# Reshaping a minibinder against an Anopheles CH-domain protein

The target, a calponin-homology (CH) domain-containing protein from Anopheles: MFEKLINMAPRKKSIELTSEEVIEVYQWVKSFKLSREIRNISRDMTDGVLVAEILKQLYPKLVDLHNYTRCMATRNKLDNWRTLNRKVLHRLDIFLDENMIANLASGTNMILEVLLFELMAKYSVEHLKHYQSVERLDCGNGKERPSNCEPGVQNP

The starting binder, 89 residues long: EILMLIRISLRAFERWLLRYGGDDPESRELLDEIREMLQELAREIERMRRGESREREDRESRRFARRLLKKYVVILDAVERIEERARRR

Backbone model:
């Protein structure tokens, strides 16, 4: 499962996003209906509020937008990210340390773009699994892979 | 569309393997296969952008998508196996 292993210390340093990946992240972010226009992710999303709005649309049961107040002061941005980390991202198996939170609040090291890419990827994997489940149930699956078909997700 | 979801997932697997994968032959072969699939996807997406949605091209696109989805399932299983191995360490 793509999503399960964020807690492990990485063996290698994070790789940078390619220009194509950054463009894809911008397109994805702009597909959401957000309270503010996005021109530069690293500048415009540092208070965490717009990320919380995206997460509310993806996982509405996990997010209470009243916890996140638009702000300009760095201390308040850090508080938003700490709250988002504790209340939402941990539920998604994403764990930010204080150095990551500082970089998010300042918009440094492309960390906002990387976080958003990871969220986009998580969404994509989840949707492909759902898409596969629907197709497998429809096909009746004549393959000899008996334990893969757990019925519980398909609702007629 | 499903091809875009496959592309995004494959890029995420590539990033994961580069960060957490070992230098063993399995991880290297998986990376090569992912990159090859991404090249195939890039060519098909470009073809779809340039071409009209004709009935023949729709059948070809659906056949391509099914073939790629089968390969994607194999890639997903391999990534999960490598992920499990890394977790034990």
């Amino acid at each position: 499962m793509f999503e399960k292993l964020i807690n492990m210390a990485p063996r290698k340093k994070s790789i940078e996003l390619t220009s194509e990946e950054v463009i894809e992240v911008y397109q994805w972010v702009k597909s959401f209906k957000l309270s503010r226009e996005i021109r530069n992710i690293s500048r415009d999303m540092t208070d965490g509020v717009l990320v919380a709005e995206i997460l509310k649309q993806l996982y509405p049961k996990l997010v209470d937008l009243h916890n996140y107040t638009r702000c300009m002061a760095t201390r308040n941005k850090l508080d938003n990210w700490r709250t988002l980390n504790r209340k939402v991202l941990h539920r998604l198996d994403i764990f930010l340390d204080e150095n990551m939170i500082a970089n998010l609040a300042s918009g440094t090291n492309m960390i906002l773009e990387v976080l958003l890419f990871e969220l986009m990827a998580k969404y994509s994997v989840e949707h492909l699994k759902h898409y596969q489940s629907v197709e497998r149930l429809d096909c009746g699956n004549g393959k000899e892979r008996p334990s893969n078909c757990e019925p519980g997700v398909q609702n007629p | 569309e499903i091809l875009m979801l496959i592309r995004i997932s494959l890029r995420a697997f590539e990033r994961w393997l580069l960060r957490y994968g070992g230098d063993d032959p399995e991880s290297r072969e998986l990376l090569d296969e992912i990159r090859e699939m991404l090249q195939e996807l890039a060519r098909e997406i470009e073809r779809m952008r340039r071409g009209e949605s004709r009935e023949r091209e729709d059948r070809e696109s659906r056949r391509f998508a099914r073939r790629l989805l089968k390969k994607y399932v194999v890639i997903l299983d391999a990534v999960e196996r490598i992920e499990e191995r890394a977790r034990r360490r």

The site centres on the target helix spanning F117 to Q132. The binder's first helix lays I2, L5, I8 and F13 against it, and its third helix contributes Y72. Nearby, binder arginines reach the target's acidic E20, E21 and E24 and the loop around its I15.

All structures and outcomes here are model predictions, with no experiment behind them. Each step mutates the parent, the best design so far, and is compared with it.

## Step 1: Y72→F

Binder Y72, on helix 3, rests against target L128. The predicted effect of removing its hydroxyl is positive, and F72 is carried forward. The ring keeps L128 and adds target V125, probably because a fully nonpolar side chain suits these two aliphatic neighbours.

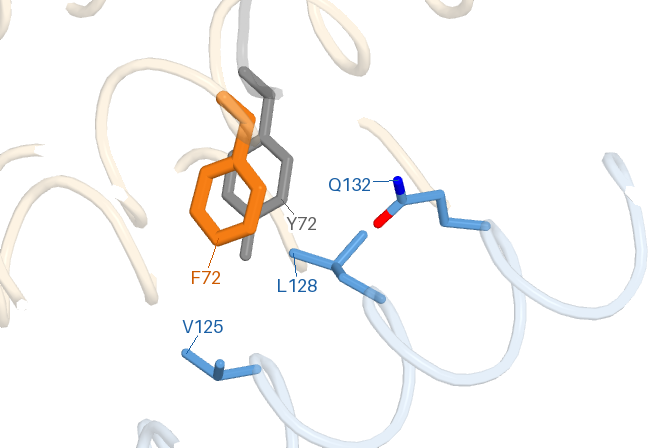
Y72→F beside target V125, L128 and Q132, with the old side chain gray, the new one orange and target residues blue. Dashes in these pictures mark polar contacts in a single prediction; some don't hold up in repeat predictions, and the text doesn't count them.

## Step 2: S9→L

Binder S9, on helix 1, grazes target A121, S124, V125 and L128. Leucine has a strongly negative predicted effect, leaving no reliable docking. The surroundings are largely hydrophobic, but the helices likely sit too close here to admit a bigger side chain.

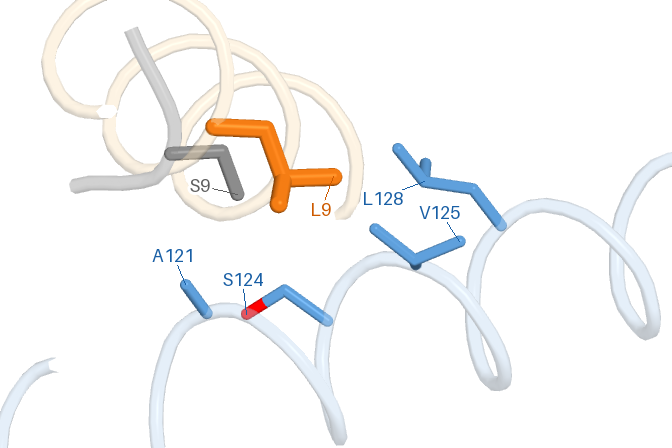
S9→L with target A121, S124, V125 and L128.

## Step 3: I8→K/A12→S

On helix 1, I8 lies against target M120, A121 and S124, and A12 against target F117. Together the mutations have a negative predicted effect, and the binder's placement becomes uncertain. A lysine charge on that mostly nonpolar patch is the likelier problem, though this step cannot separate the two.

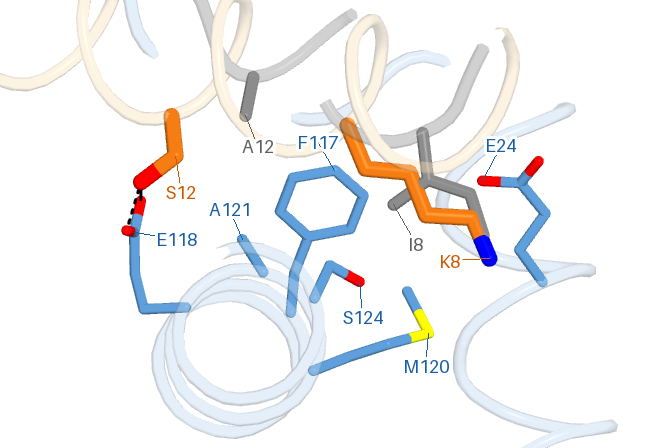
I8→K/A12→S near target F117, E118, M120, A121 and S124.

## Step 4: R66→E

R66, on helix 3, forms a salt bridge with target E135. Reversing the charge is predicted to be neutral, so the parent stays. E66 now sits near a like charge at no evident cost, suggesting that this peripheral pairing contributes little.

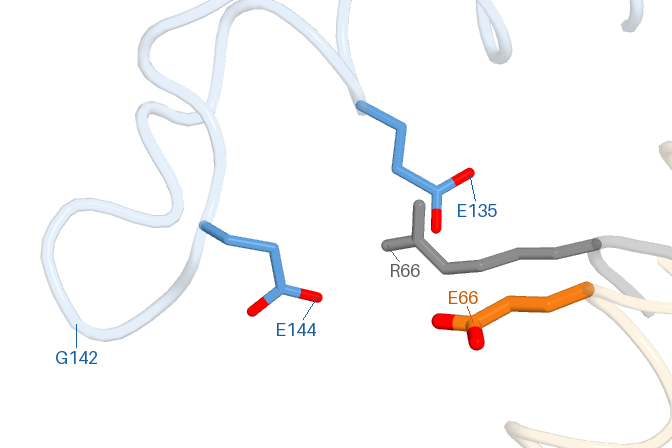
R66→E with target E135, G142 and E144.

## Step 5: R15→I

Binder R15, on helix 1, leans on target I15, L17 and F117 and pairs with target E21. For isoleucine the predicted effect is negative, with no dependable pose. Arginine offers a long aliphatic stem and a polar tip, and a short, branched residue probably cannot replace both.

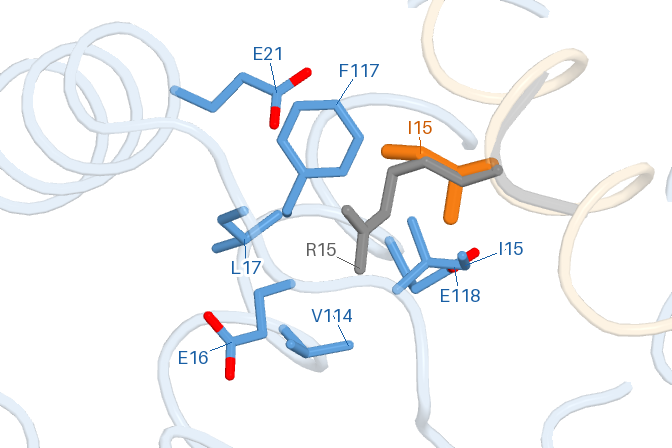
R15→I, overlaid on the parent's pose, with target I15, L17, E21 and F117.

## Step 6: L5→M/R7→K

Binder L5 contacts target S124, H127 and L128, while R7, also on helix 1, bridges to target E20 and E24. The pair has a positive predicted effect and enters the parent.

Both new residues keep the same partners, but the pose shifts. Binder M4 reaches target E24 and binder I8 reaches target F117, while R15 loses its bridge to target E21. Flexible methionine may let the helix settle better, although neither mutation can be credited alone.

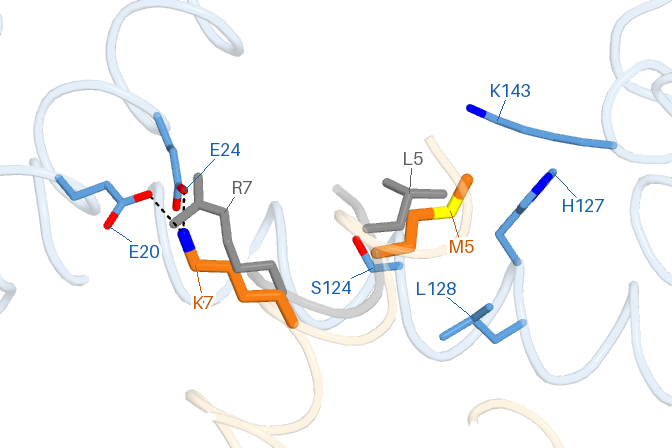
L5→M/R7→K with target E20, E24, S124, H127 and L128.

## Step 7: M5→R/I8→P/R87→K

Binder M5 sits on target S124, H127 and L128, and I8 on target F117, M120 and A121. R87, late in helix 3, only brushes target M1. The predicted effect is severely negative, and no convincing complex forms. Proline probably disrupts helix 1, and arginine brings charge into a packed position; either could be enough.

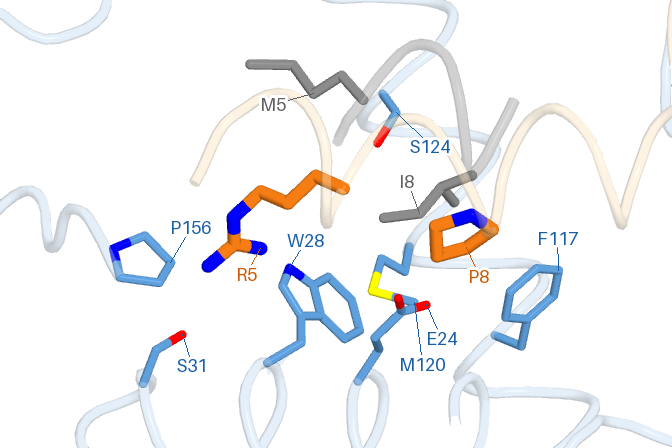
M5→R and I8→P, overlaid on the parent's pose, with target E24, F117, M120 and S124.

## Step 8: I2→V/L69→I

Binder I2, at the start of helix 1, touches target L128 and Y131, and L69 on helix 3 also meets Y131. Conservative as the mutations are, their predicted effect is negative.

V2 no longer reaches L128, while I69 keeps Y131 and adds target Q132. The recently gained contacts of binder M4 and I8 disappear, and binder R87 approaches the like-charged target K4. Looser packing is a plausible cause, with neither mutation isolated.

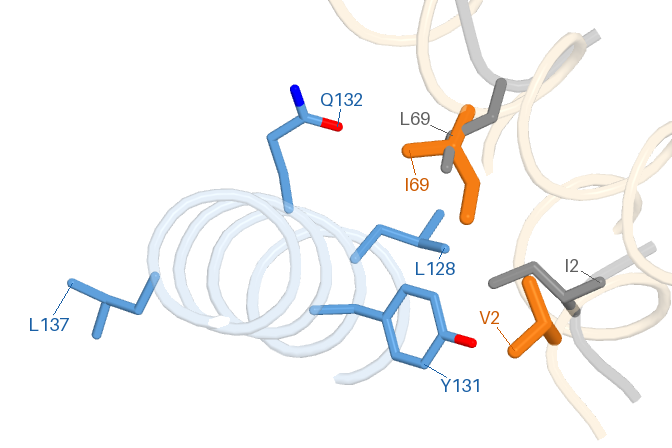
I2→V/L69→I with target L128, Y131 and Q132.

## Step 9: S9→R/Y20→H/L69→K

Binder S9 lightly touches target A121, S124, V125 and L128; Y20, in helix 1, skims target L5; and L69 lies on target Y131. This combination has a large negative predicted effect and yields no trustworthy pose. Arginine probably crowds position 9 as leucine may have, though the other mutations could contribute.

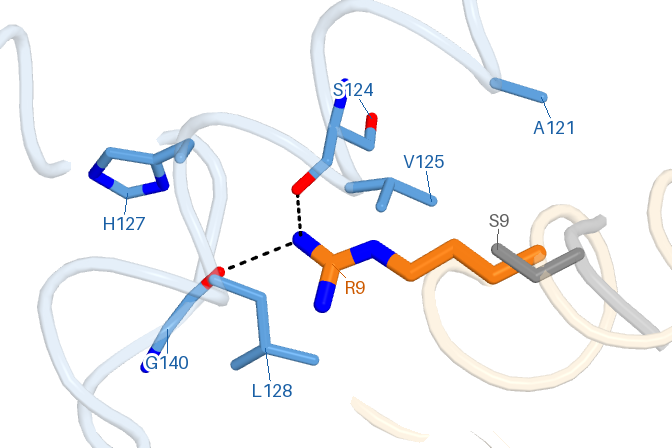
S9→R with target A121, S124, V125 and L128.

## Step 10: E14→L/L69→N/L76→E

Binder E14, on helix 1, has no stable partner on the target. On helix 3, L69 meets target Y131 and L76 meets target V125 and K129. The predicted effect is sharply negative, with docking unresolved. Making two packing leucines polar likely weakens the hydrophobic face of helix 3, but the blame cannot be divided.

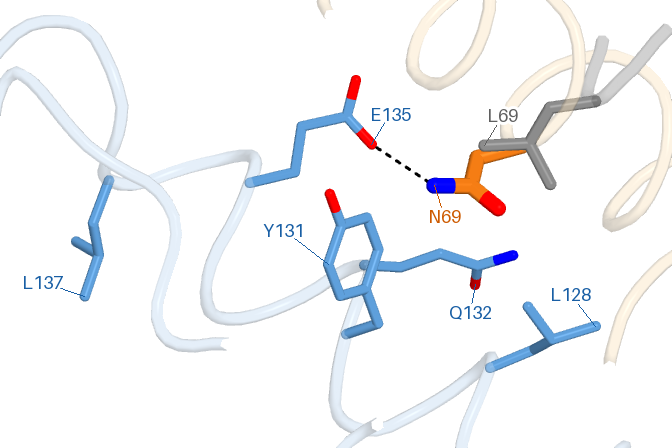
L69→N with target L128, Y131 and Q132.

## Step 11: L76→A

This step shortens only L76, the binder residue covering target V125 and K129. Its predicted effect is negative. Alanine loses V125 and hardly reaches K129, and the contacts from binder M4 to target E24 and binder I8 to target F117 lapse. A new hydrogen bond from binder S9 to the V125 backbone does not compensate, so leucine's bulk seems to matter.

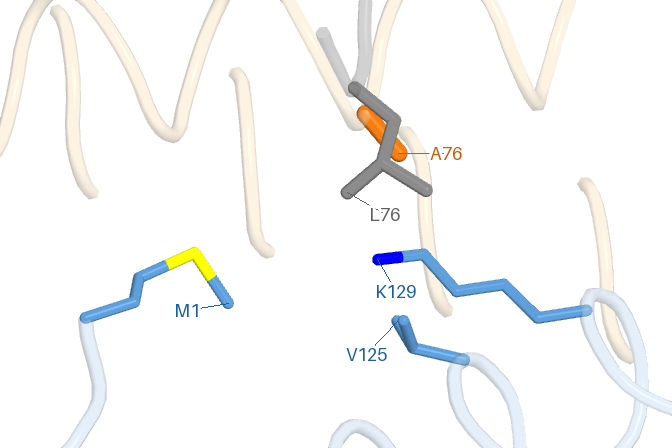
L76→A with target M1, V125 and K129.

## Step 12: A12→E

In the parent, binder A12 makes only glancing contact with target F117, E118 and A121. Glutamate gives a strongly negative predicted effect. E12 lies against A121 and close to E118, the pose moves, and binder R15 loses its hydrogen bond to the backbone of target I15. Repulsion between the carboxylates, perhaps with crowding, is the likely cause.

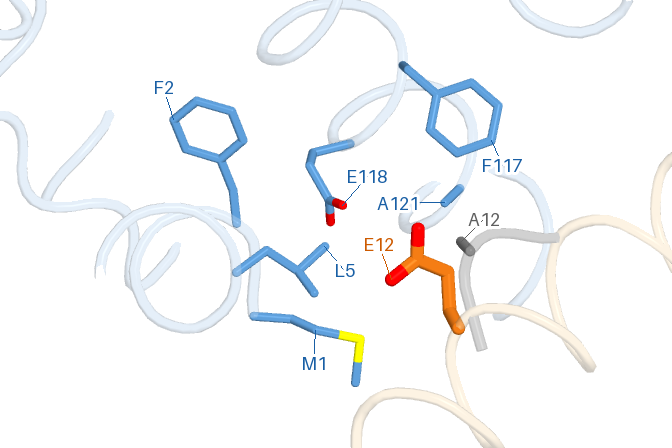
A12→E with target F117, E118 and A121.

## Step 13: R19→Q

Binder R19, on helix 1, brushes target L5, I6, M8 and P10. With glutamine the predicted effect is negligible, and the parent is kept. Q19 grazes target K12, K13 and S14 instead, which suggests that neither residue holds this region firmly.

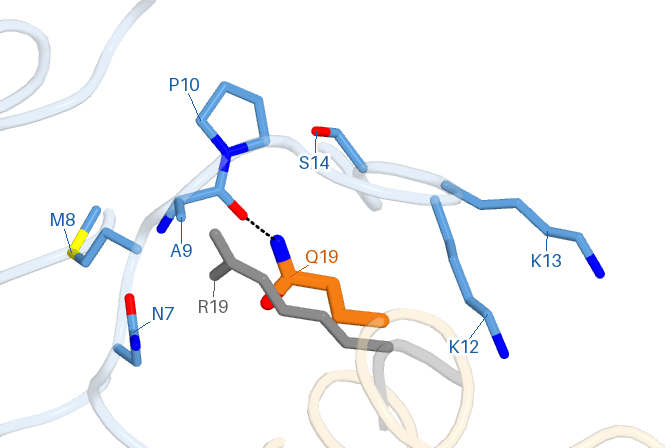
R19→Q with target M8, P10, K12, K13 and S14.

## Step 14: R19→S/Y20→A/A78→L

Binder R19 and Y20 skim the target's N-terminal segment, and A78 on helix 3 makes no consistent target contact. The predicted effect proves heavily negative, and the binder has no well-defined placement. Such light contacts do not explain this; the binder's own fold may be disturbed.

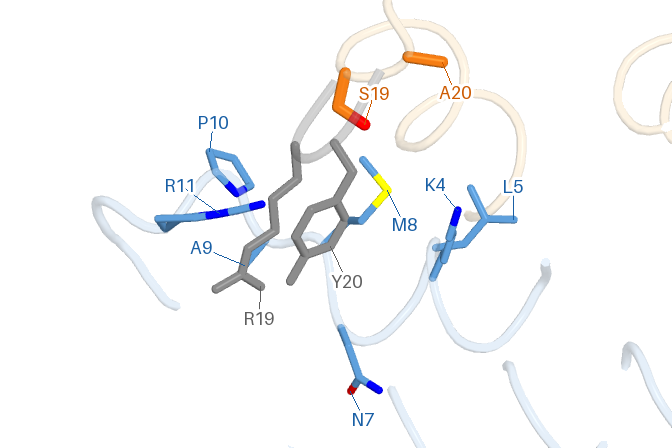
R19→S and Y20→A near target K4, L5, M8 and P10.

## Step 15: V73→F

Binder V73, on helix 3, touches target Q132. The predicted effect of phenylalanine is positive, and it joins the parent. F73 keeps Q132 and extends to target L128 and K129, apparently covering surface that valine is too short to reach.

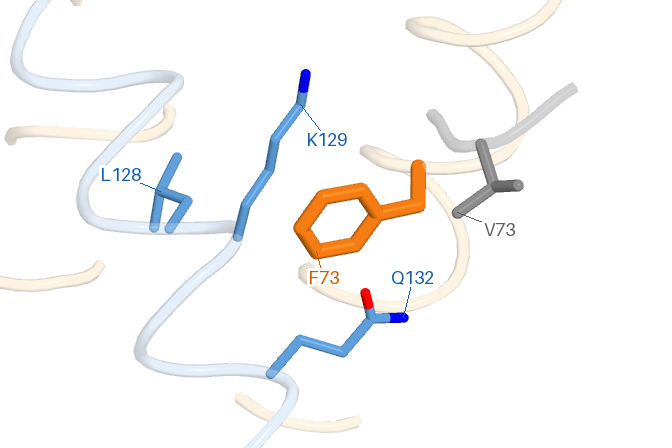
V73→F with target L128, K129 and Q132.

## Step 16: I8→V

Binder I8 rests on target F117, M120 and A121. Trimming it has essentially no predicted effect, and isoleucine is retained. V8 keeps all three partners, although binder Y20 loses contact with target I6. Nonpolar character seems more important here than exact size.

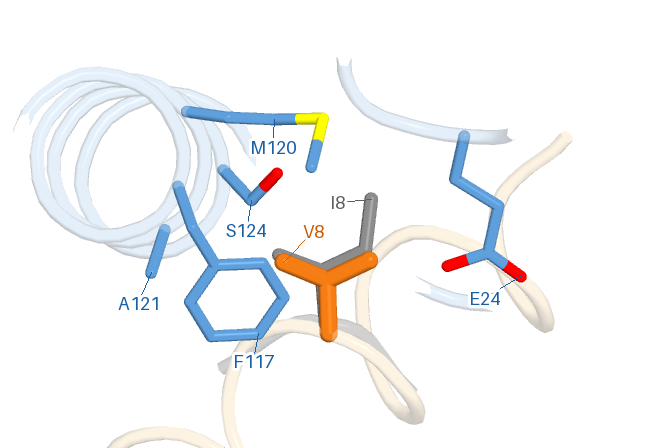
I8→V with target F117, M120 and A121.

## Step 17: A12→S/W16→A/L18→Y

Along helix 1, A12 grazes target F117 and A121, W16 grazes target I6, and L18 has no lasting target contact. The three mutations have a positive predicted effect and are adopted.

The pose shifts, with S12 hydrogen-bonding to target E118 and Y18 lying on target K12 and I15. A16 has no regular partner, and binder Y20 leaves target I6. A small hydroxyl plausibly suits E118 where a carboxylate does not, but no mutation is isolated. Serine's presence here also points to I8→K as the trouble in step 3, albeit in a different parent.

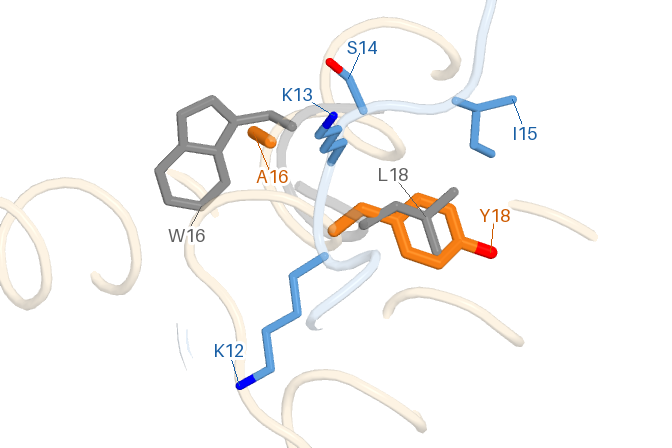
L18→Y and W16→A, with the parent overlaid on the new pose, beside target K12, K13, S14 and I15.

## The resulting design

The best design overall: EILMMIKISLRSFERALYRYGGDDPESRELLDEIREMLQELAREIERMRRGESREREDRESRRFARRLLKKFFVILDAVERIEERARRR

It carries L5→M/R7→K/A12→S/W16→A/L18→Y/Y72→F/V73→F. Relative to the start, the predicted effect is strongly positive, and the interface is modelled with confidence.

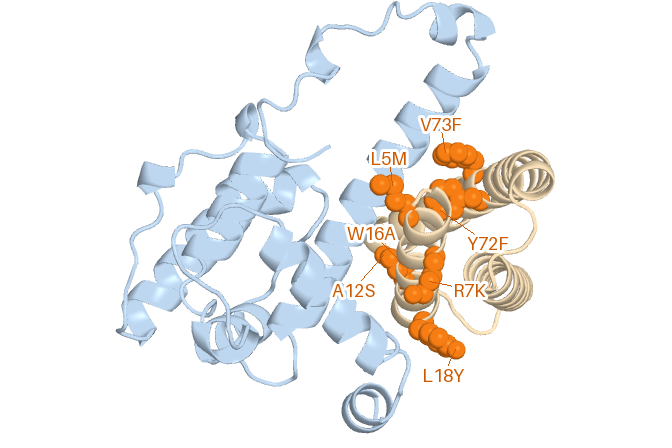
The final complex, with the target pale blue, the binder pale orange and side chains that differ from the start as orange spheres.

## What this target wants

The predictions favor broad hydrophobic coverage of the target helix. Target L128 is the hub, contacted by binder I2, M5, I6, L69, F72 and F73. Phenylalanine suits binder positions 72 and 73, and leucine at 76 covers target V125 alongside binder F13. Position 8 accepts isoleucine or valine against target F117, M120 and A121.

Small residues are favored at binder positions 9 and 12, where serine at 12 can hydrogen-bond to target E118. The acidic surface pairs with basic side chains: binder K7 with target E24, R11 with E21, and R15 with E118. Both arginines also hydrogen-bond to the backbone of the target loop at I15 and E16, next to the contact made by binder Y18.

The predictions argue against bulk at binder position 9, an acid at 12, isoleucine at 15 and alanine at 76. Combinations that put charge, polarity or proline into packing positions 5, 8, 69 and 76 also fare poorly, though the evidence there is less direct. Positions 19 and 66 each tolerate the one substitution tried alone.